# A nanobody at the helix and strand surface of a fish cystatin

The target, a cystatin domain-containing protein from teleost fish, presented a chemically mixed site. Charged and aromatic side chains lay together on a helix, beside a loop and strand with exposed peptide groups. A binder had to cover this surface while compensating polar groups for the water they lost.

Target sequence: MAAADPAPAAPVATEDVDPNDPEVQACASFALESFSHFRQDPHLYSITKFYSVKRANIGGGQYDMDVEVTKAQPTTEEQAERDSSHTLTSPEAQVFRCQFVVLSVPWKNQRVLIQSTCTPVQQ

Starting nanobody: QLQLVESGGGLVQAGGSMRLSCAASRNIINYITGWHRQAPGKQRELVAKIGNEFAYYADSVKGRFTISRDNTKNTVYLQMNSLKVEDTAVYYCAAYDGITGKQYWGQGTQVTVSS

A model of the two together, with the target as the first chain:
Amino acid sequence: MAAADPAPAAPVATEDVDPNDPEVQACASFALESFSHFRQDPHLYSITKFYSVKRANIGGGQYDMDVEVTKAQPTTEEQAERDSSHTLTSPEAQVFRCQFVVLSVPWKNQRVLIQSTCTPVQQ
Amino acid sequence: QLQLVESGGGLVQAGGSMRLSCAASRNIINYITGWHRQAPGKQRELVAKIGNEFAYYADSVKGRFTISRDNTKNTVYLQMNSLKVEDTAVYYCAAYDGITGKQYWGQGTQVTVSS
């Protein structure tokens, strides 16, 4: 008897969530930290649009965020210093469309990045 | 409105150690927090930044400085070891909100490293 392939997961019920929800804000900030870290650069990034936010009843909530991420402009002395510490040597995208999936585990004061998929946006 | 207050600066001999603290007026879990410094005649530069999981250090301080953060106390720390005269500067605490794009600053604390 061959081992059966795992059955497809049942669809997880999801609901739309207001981006201003405190846990959405926390999950988004966590995802941004991860995004910046894995780019290995000193730049700061911000979420400039929330296209959709959905929550599934998994753990403390699993948040699927479809967002626009934009590199912070060096409009102040401190931001200019950050950019000057790592000179751009080639053109790079300033705007990304991202899907971030974050699992909230509030009883451990922990968040887990499940998925981070970002593509540059043509401007 | 987020307020940041630095403490722990002062005079220290080269080769010595010092710990800076930055108390925030509210919860900092959603901020990227860190330390910048400005030496006389120089532009303000990033020293280190930290979120909930990752830290970043300027090359000039790697291996000597350690940033840490206690979210339950809303406090960011900078442990500075093996201090050099070149580390003399005003050190500023910073917090960045990636949702609003706003950055907040403390008033700064003087660190003076004597030879």

All structures and binding outcomes here came from computation on predicted complexes, not from measurement. Residues are numbered sequentially along each chain, not by an antibody scheme.

Initially, the binder's CDR1 lay against the helix, CDR2 spanned target Glu33 and the Pro42 loop, and CDR3 met the strand from Tyr45 to Ile47. Each design was compared with its parent, the best design up to that point.

## 1. Gly98Ala

For Gly98Ala, the prediction was far worse binding. Binder Gly98 had formed a backbone hydrogen bond with target Ile47, but the variant could not be placed reliably. Such a close approach may have left no room for a methyl group.

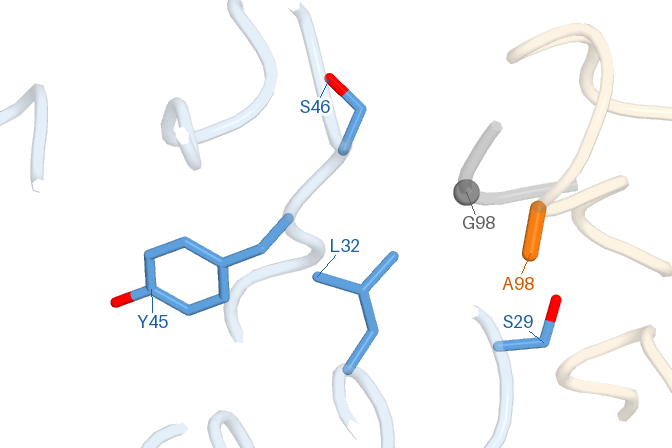
Gly98Ala overlaid on the parent's pose, with the old residue gray, the new orange, and target Ser29, Leu32, Tyr45 and Ser46 blue. In every panel, a dashed line is a polar contact in that particular model; the text goes by what most predictions agree on, which may be fewer bonds.

## 2. Gly51Ala

The Gly51Ala variant lost much of its predicted affinity. Glycine had only grazed target Glu33, and alanine gave no dependable pose. So slight a contact did not explain the loss.

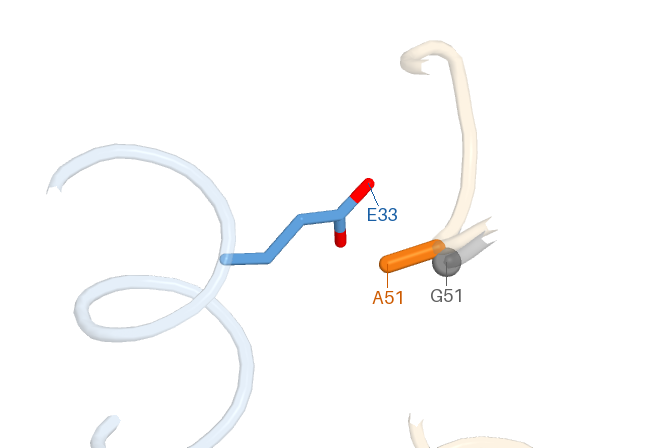
Gly51Ala overlaid on the parent's pose, beside target Glu33.

## 3. Asn30Phe and Tyr96Leu

Together, Asn30Phe and Tyr96Leu were predicted to reduce affinity sharply. Binder Asn30 had touched target Ala26 and Ser29, while Tyr96 had covered target Leu44 and Tyr45. No convincing complex emerged, and the two mutations' effects could not be separated.

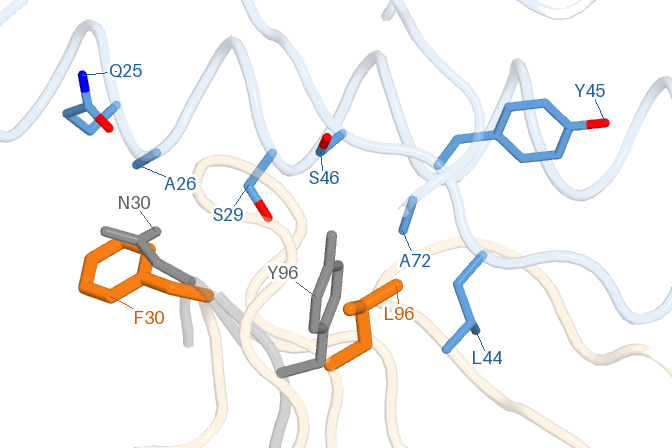
Asn30Phe and Tyr96Leu with target Ala26, Ser29, Leu44 and Tyr45.

## 4. Phe54Lys

With Phe54Lys, the modelled interaction was strongly disfavoured. The ring had rested on target Glu33, Ser34 and His37, whereas the lysine variant's placement was uncertain. A flexible cation apparently could not replace a broad nonpolar face, even near a glutamate.

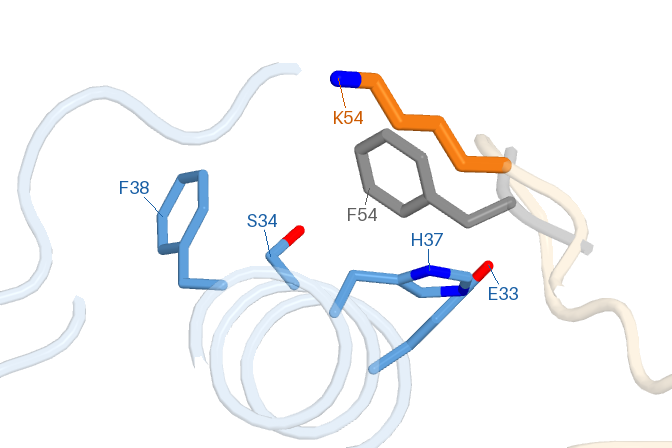
Phe54Lys with target Glu33, Ser34, His37 and Phe38.

## 5. Gly51Arg

Gly51Arg left the binder's predicted hold far looser. Glycine's glancing contact with target Glu33 gave way to an unresolved pose. Since alanine had fared similarly, this position probably needed glycine's small size or backbone freedom.

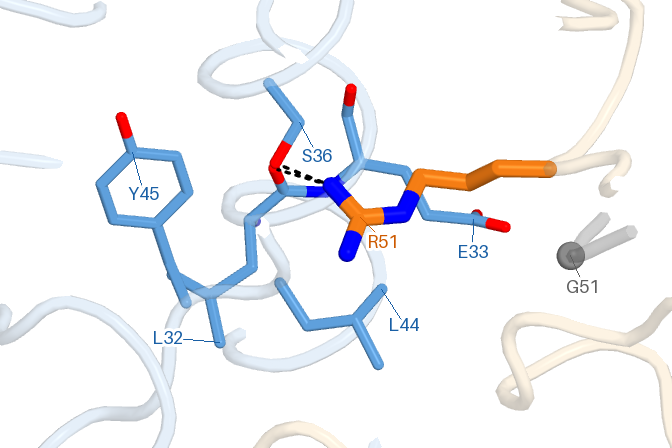
Gly51Arg with target Leu32, Glu33, Ser36, Leu44 and Tyr45.

## 6. Asn52Phe

For Asn52Phe, the prediction was far better binding, and this design became the parent. Asparagine had offered only a backbone hydrogen bond to target Glu33. Phenylalanine kept it and reached target Phe30, Asn109 and Gln110, plausibly burying more surface. The pose shifted, and binder Ile99 lost contact with target Ile47.

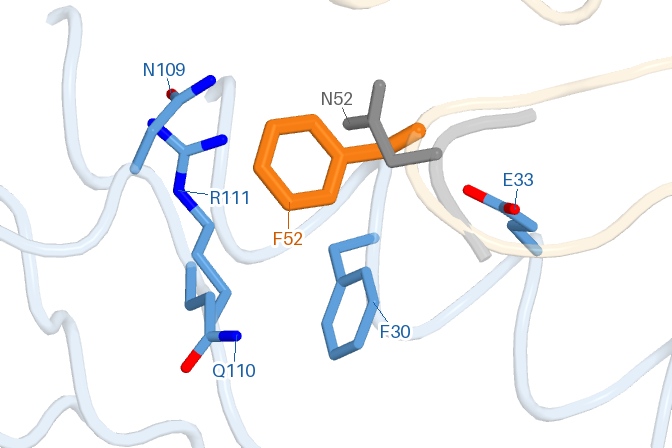
Asn52Phe with target Phe30, Glu33, Asn109 and Gln110.

## 7. Tyr96Phe

The Tyr96Phe variant gained predicted affinity and was carried forward. Removing the hydroxyl cost a hydrogen bond to the backbone of target Tyr45, but the ring still lay against Leu44, Tyr45 and Ala72. That bond may not have repaid the cost of stripping water from the hydroxyl.

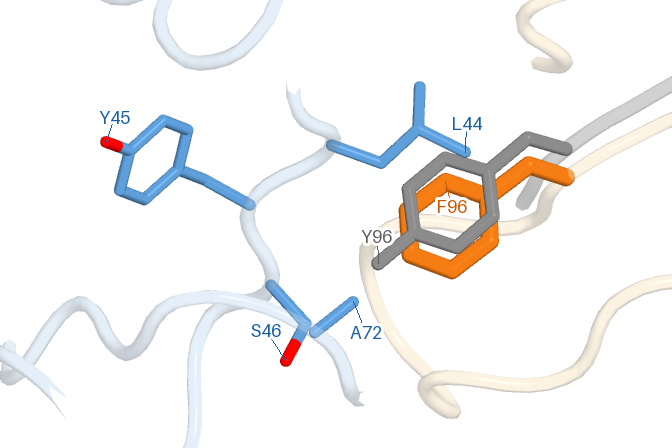
Tyr96Phe with target Leu44, Tyr45, Ser46 and Ala72.

## 8. Phe52Asn

Phe52Asn was predicted to reduce affinity relative to the parent. The backbone bond to target Glu33 survived, but packing against Phe30 and Asn109 through Arg111 disappeared. New contacts elsewhere, including one between binder Lys49 and target Asp41, evidently did not make up for the ring.

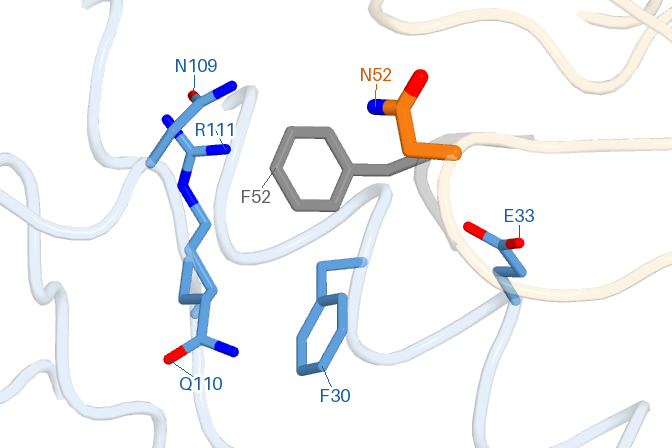
Phe52Asn with target Phe30, Glu33, Asn109, Gln110 and Arg111.

## 9. Phe52Arg

With Phe52Arg, the computed interaction was strongly disfavoured. Arginine formed a salt bridge with target Glu33 and still touched Phe30, but left Asn109 through Arg111 as the pose shifted. An ion pair, which carries its own desolvation cost, seemed a poor exchange for aromatic packing.

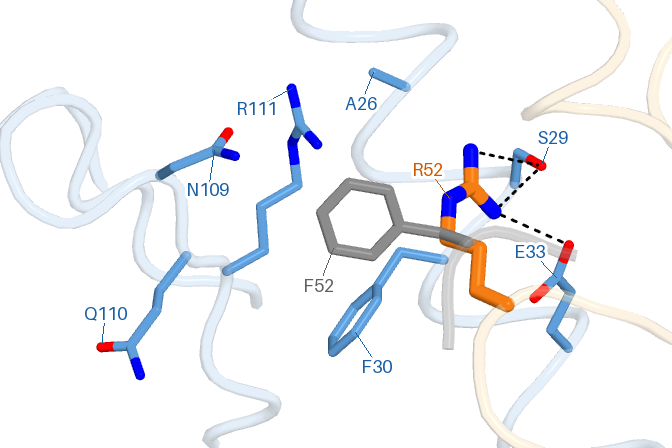
Phe52Arg with target Phe30, Glu33, Asn109 and Arg111.

## 10. Lys49Arg

Lys49Arg loosened the binder's predicted hold. Lysine had packed against target Pro42 and bonded to its backbone. Arginine instead met target Gln62 and Ile114 in a different pose. Although charge was conserved, the broader guanidinium may have fitted the original loop poorly.

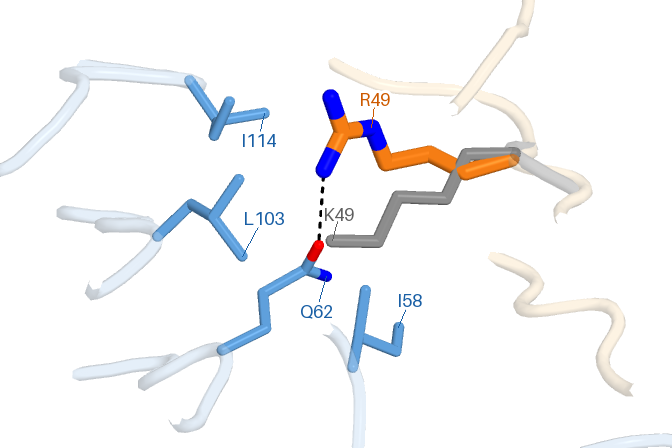
Lys49Arg, with the parent overlaid on the new pose, near target Gln62 and Ile114.

## 11. Ile99Thr

For Ile99Thr, the computed verdict was far worse. Isoleucine had leaned on target Gln25, and the threonine variant yielded no trustworthy pose. Both residues branch at the beta carbon, so reduced size or added polarity was the likelier cause.

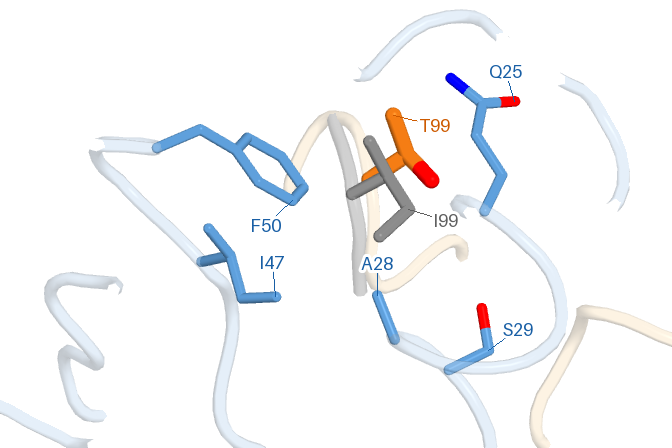
Ile99Thr overlaid on the parent's pose, near target Gln25, Ala28 and Ile47.

## 12. Tyr31Leu and Ile99Leu

The variant carrying Tyr31Leu and Ile99Leu gained predicted affinity and became the parent. Binder Leu99 retained target Gln25 and added Ile47, while binder Phe54 picked up target Phe30. Neither residue at binder position 31 made steady contact. The contacts suggested a better fit at 99, but neither mutation was tested alone.

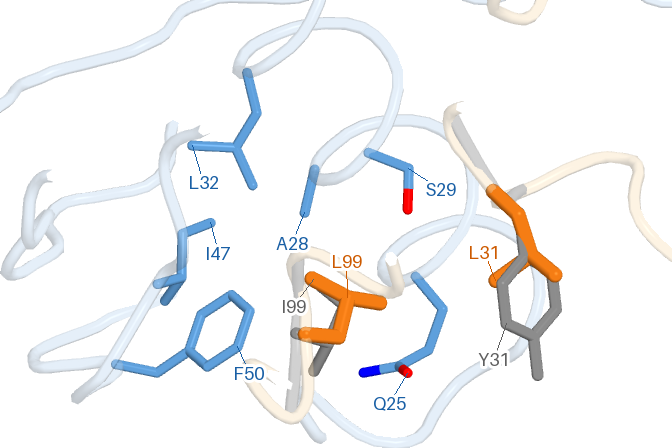
Tyr31Leu and Ile99Leu with target Gln25, Leu32, Ile47 and Phe50.

## 13. Phe52Leu and Phe54Leu

Phe52Leu with Phe54Leu was predicted to reduce affinity greatly. Both positions kept their backbone bonds to target Glu33. However, Leu52 lost all the ring's packing, and Leu54 gave up target Phe30, Ser34 and Phe38. Hydrophobicity alone appeared insufficient at one or both positions.

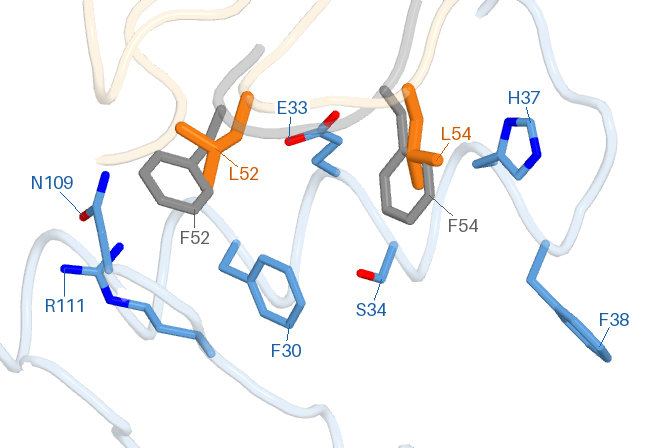
Phe52Leu and Phe54Leu with target Phe30, Glu33, His37 and Phe38.

## 14. Asn30Tyr and Leu99Val

With Asn30Tyr and Leu99Val, modelled binding was heavily disfavoured. Tyrosine reached target Phe30 and bonded to Arg111, but the backbone bond to Ser29 was lost. Valine exchanged target Gln25 and Ile47 for Ala28, Ser29 and Phe50. Binder Glu53 and Phe54 also lost target Phe30, suggesting that the pair unsettled CDR2.

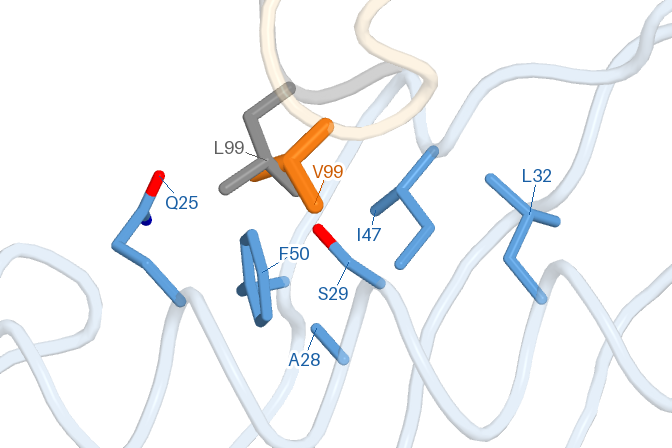
Leu99Val with target Gln25, Ala28, Ser29, Ile47 and Phe50.

## 15. Ile32Met and Phe96Met

Ile32Met and Phe96Met left the expected hold much looser. Binder position 32 kept target Glu33 but lost Leu44, while position 96 kept target Leu44 and Ala72 but lost Tyr45. Flexible chains may have packed less well than the stiffer originals, though each mutation's share was unknown.

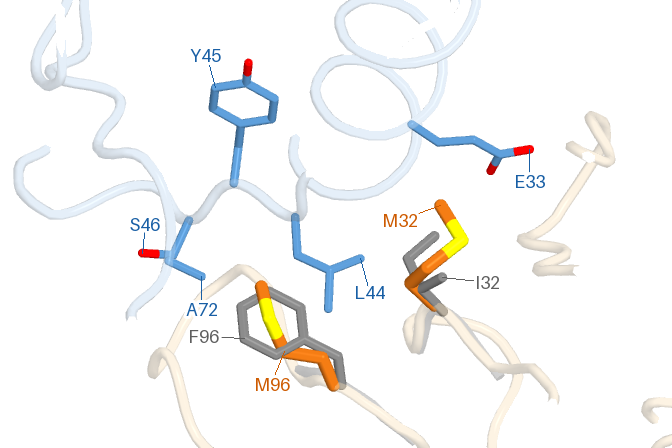
Ile32Met and Phe96Met with target Glu33, Leu44, Tyr45 and Ala72.

## 16. Phe96Gly

For Phe96Gly, the prediction was far worse binding. Packing against target Leu44, Tyr45 and Ala72 dwindled to a faint touch on Leu44, and binder Leu99 lost target Ile47. The ring probably both covered this patch and steadied CDR3.

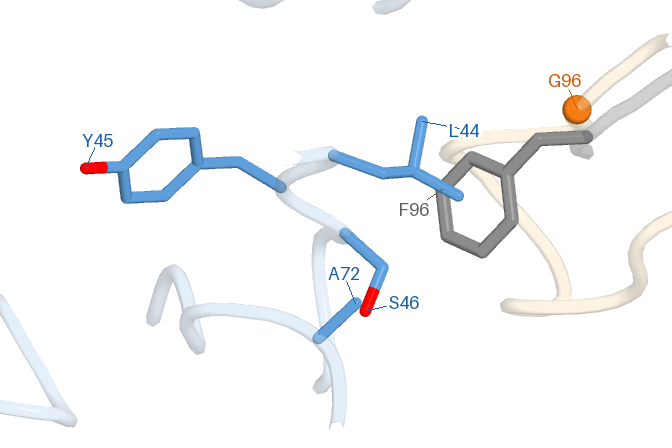
Phe96Gly with target Leu44, Tyr45, Ser46 and Ala72.

## 17. Phe52Ile and Leu99Ile

The variant with Phe52Ile and Leu99Ile lost predicted affinity. Binder Ile52 touched target Ser29 and Phe30 but fell short of Asn109 and Gln110, and binder Ile99 kept only target Gln25. Either loss of reach could have contributed.

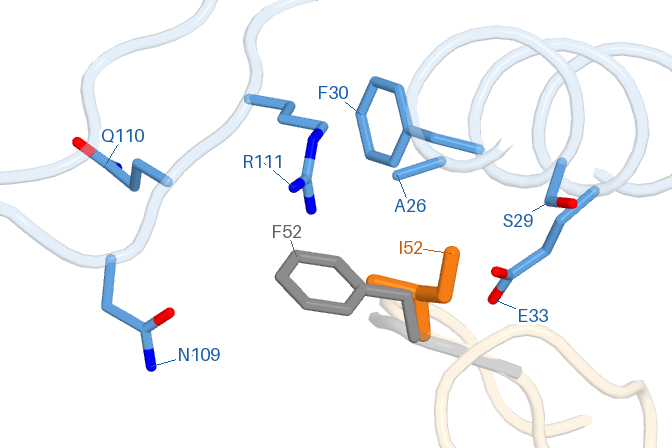
Phe52Ile with target Ser29, Phe30, Asn109 and Gln110.

## What the site favoured

Design 12 was the best overall, with a confidently modelled interface and far better predicted binding than the start. It carried Tyr31Leu, Asn52Phe, Tyr96Phe and Ile99Leu.

Final nanobody: QLQLVESGGGLVQAGGSMRLSCAASRNIINLITGWHRQAPGKQRELVAKIGFEFAYYADSVKGRFTISRDNTKNTVYLQMNSLKVEDTAVYYCAAFDGLTGKQYWGQGTQVTVSS

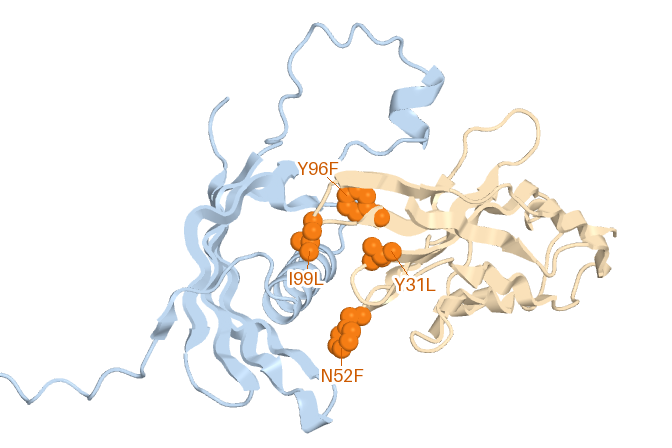
The final complex, with the target pale blue, the binder pale orange and side chains that differ from the start as orange spheres.

The predictions favoured three phenylalanines on the binder: Phe52 against target Phe30, Asn109 and Gln110, Phe54 along the helix, and Phe96 over target Leu44, Tyr45 and Ala72. Position 99 appeared to need a sizeable aliphatic side chain, with leucine reaching both target Gln25 and Ile47.

Polar recognition relied largely on backbone groups. Binder residues 52 to 54 bonded through their backbone to target Glu33, binder Gly98 paired with target Ile47, and binder Lys49, preferred over arginine, engaged the backbone of target Pro42 and His43.

The predictions argued for keeping binder Gly51 and Gly98, and against positive charge at 52 or 54, a hydroxyl at 96, a small polar residue at 99, or smaller side chains in place of the three rings.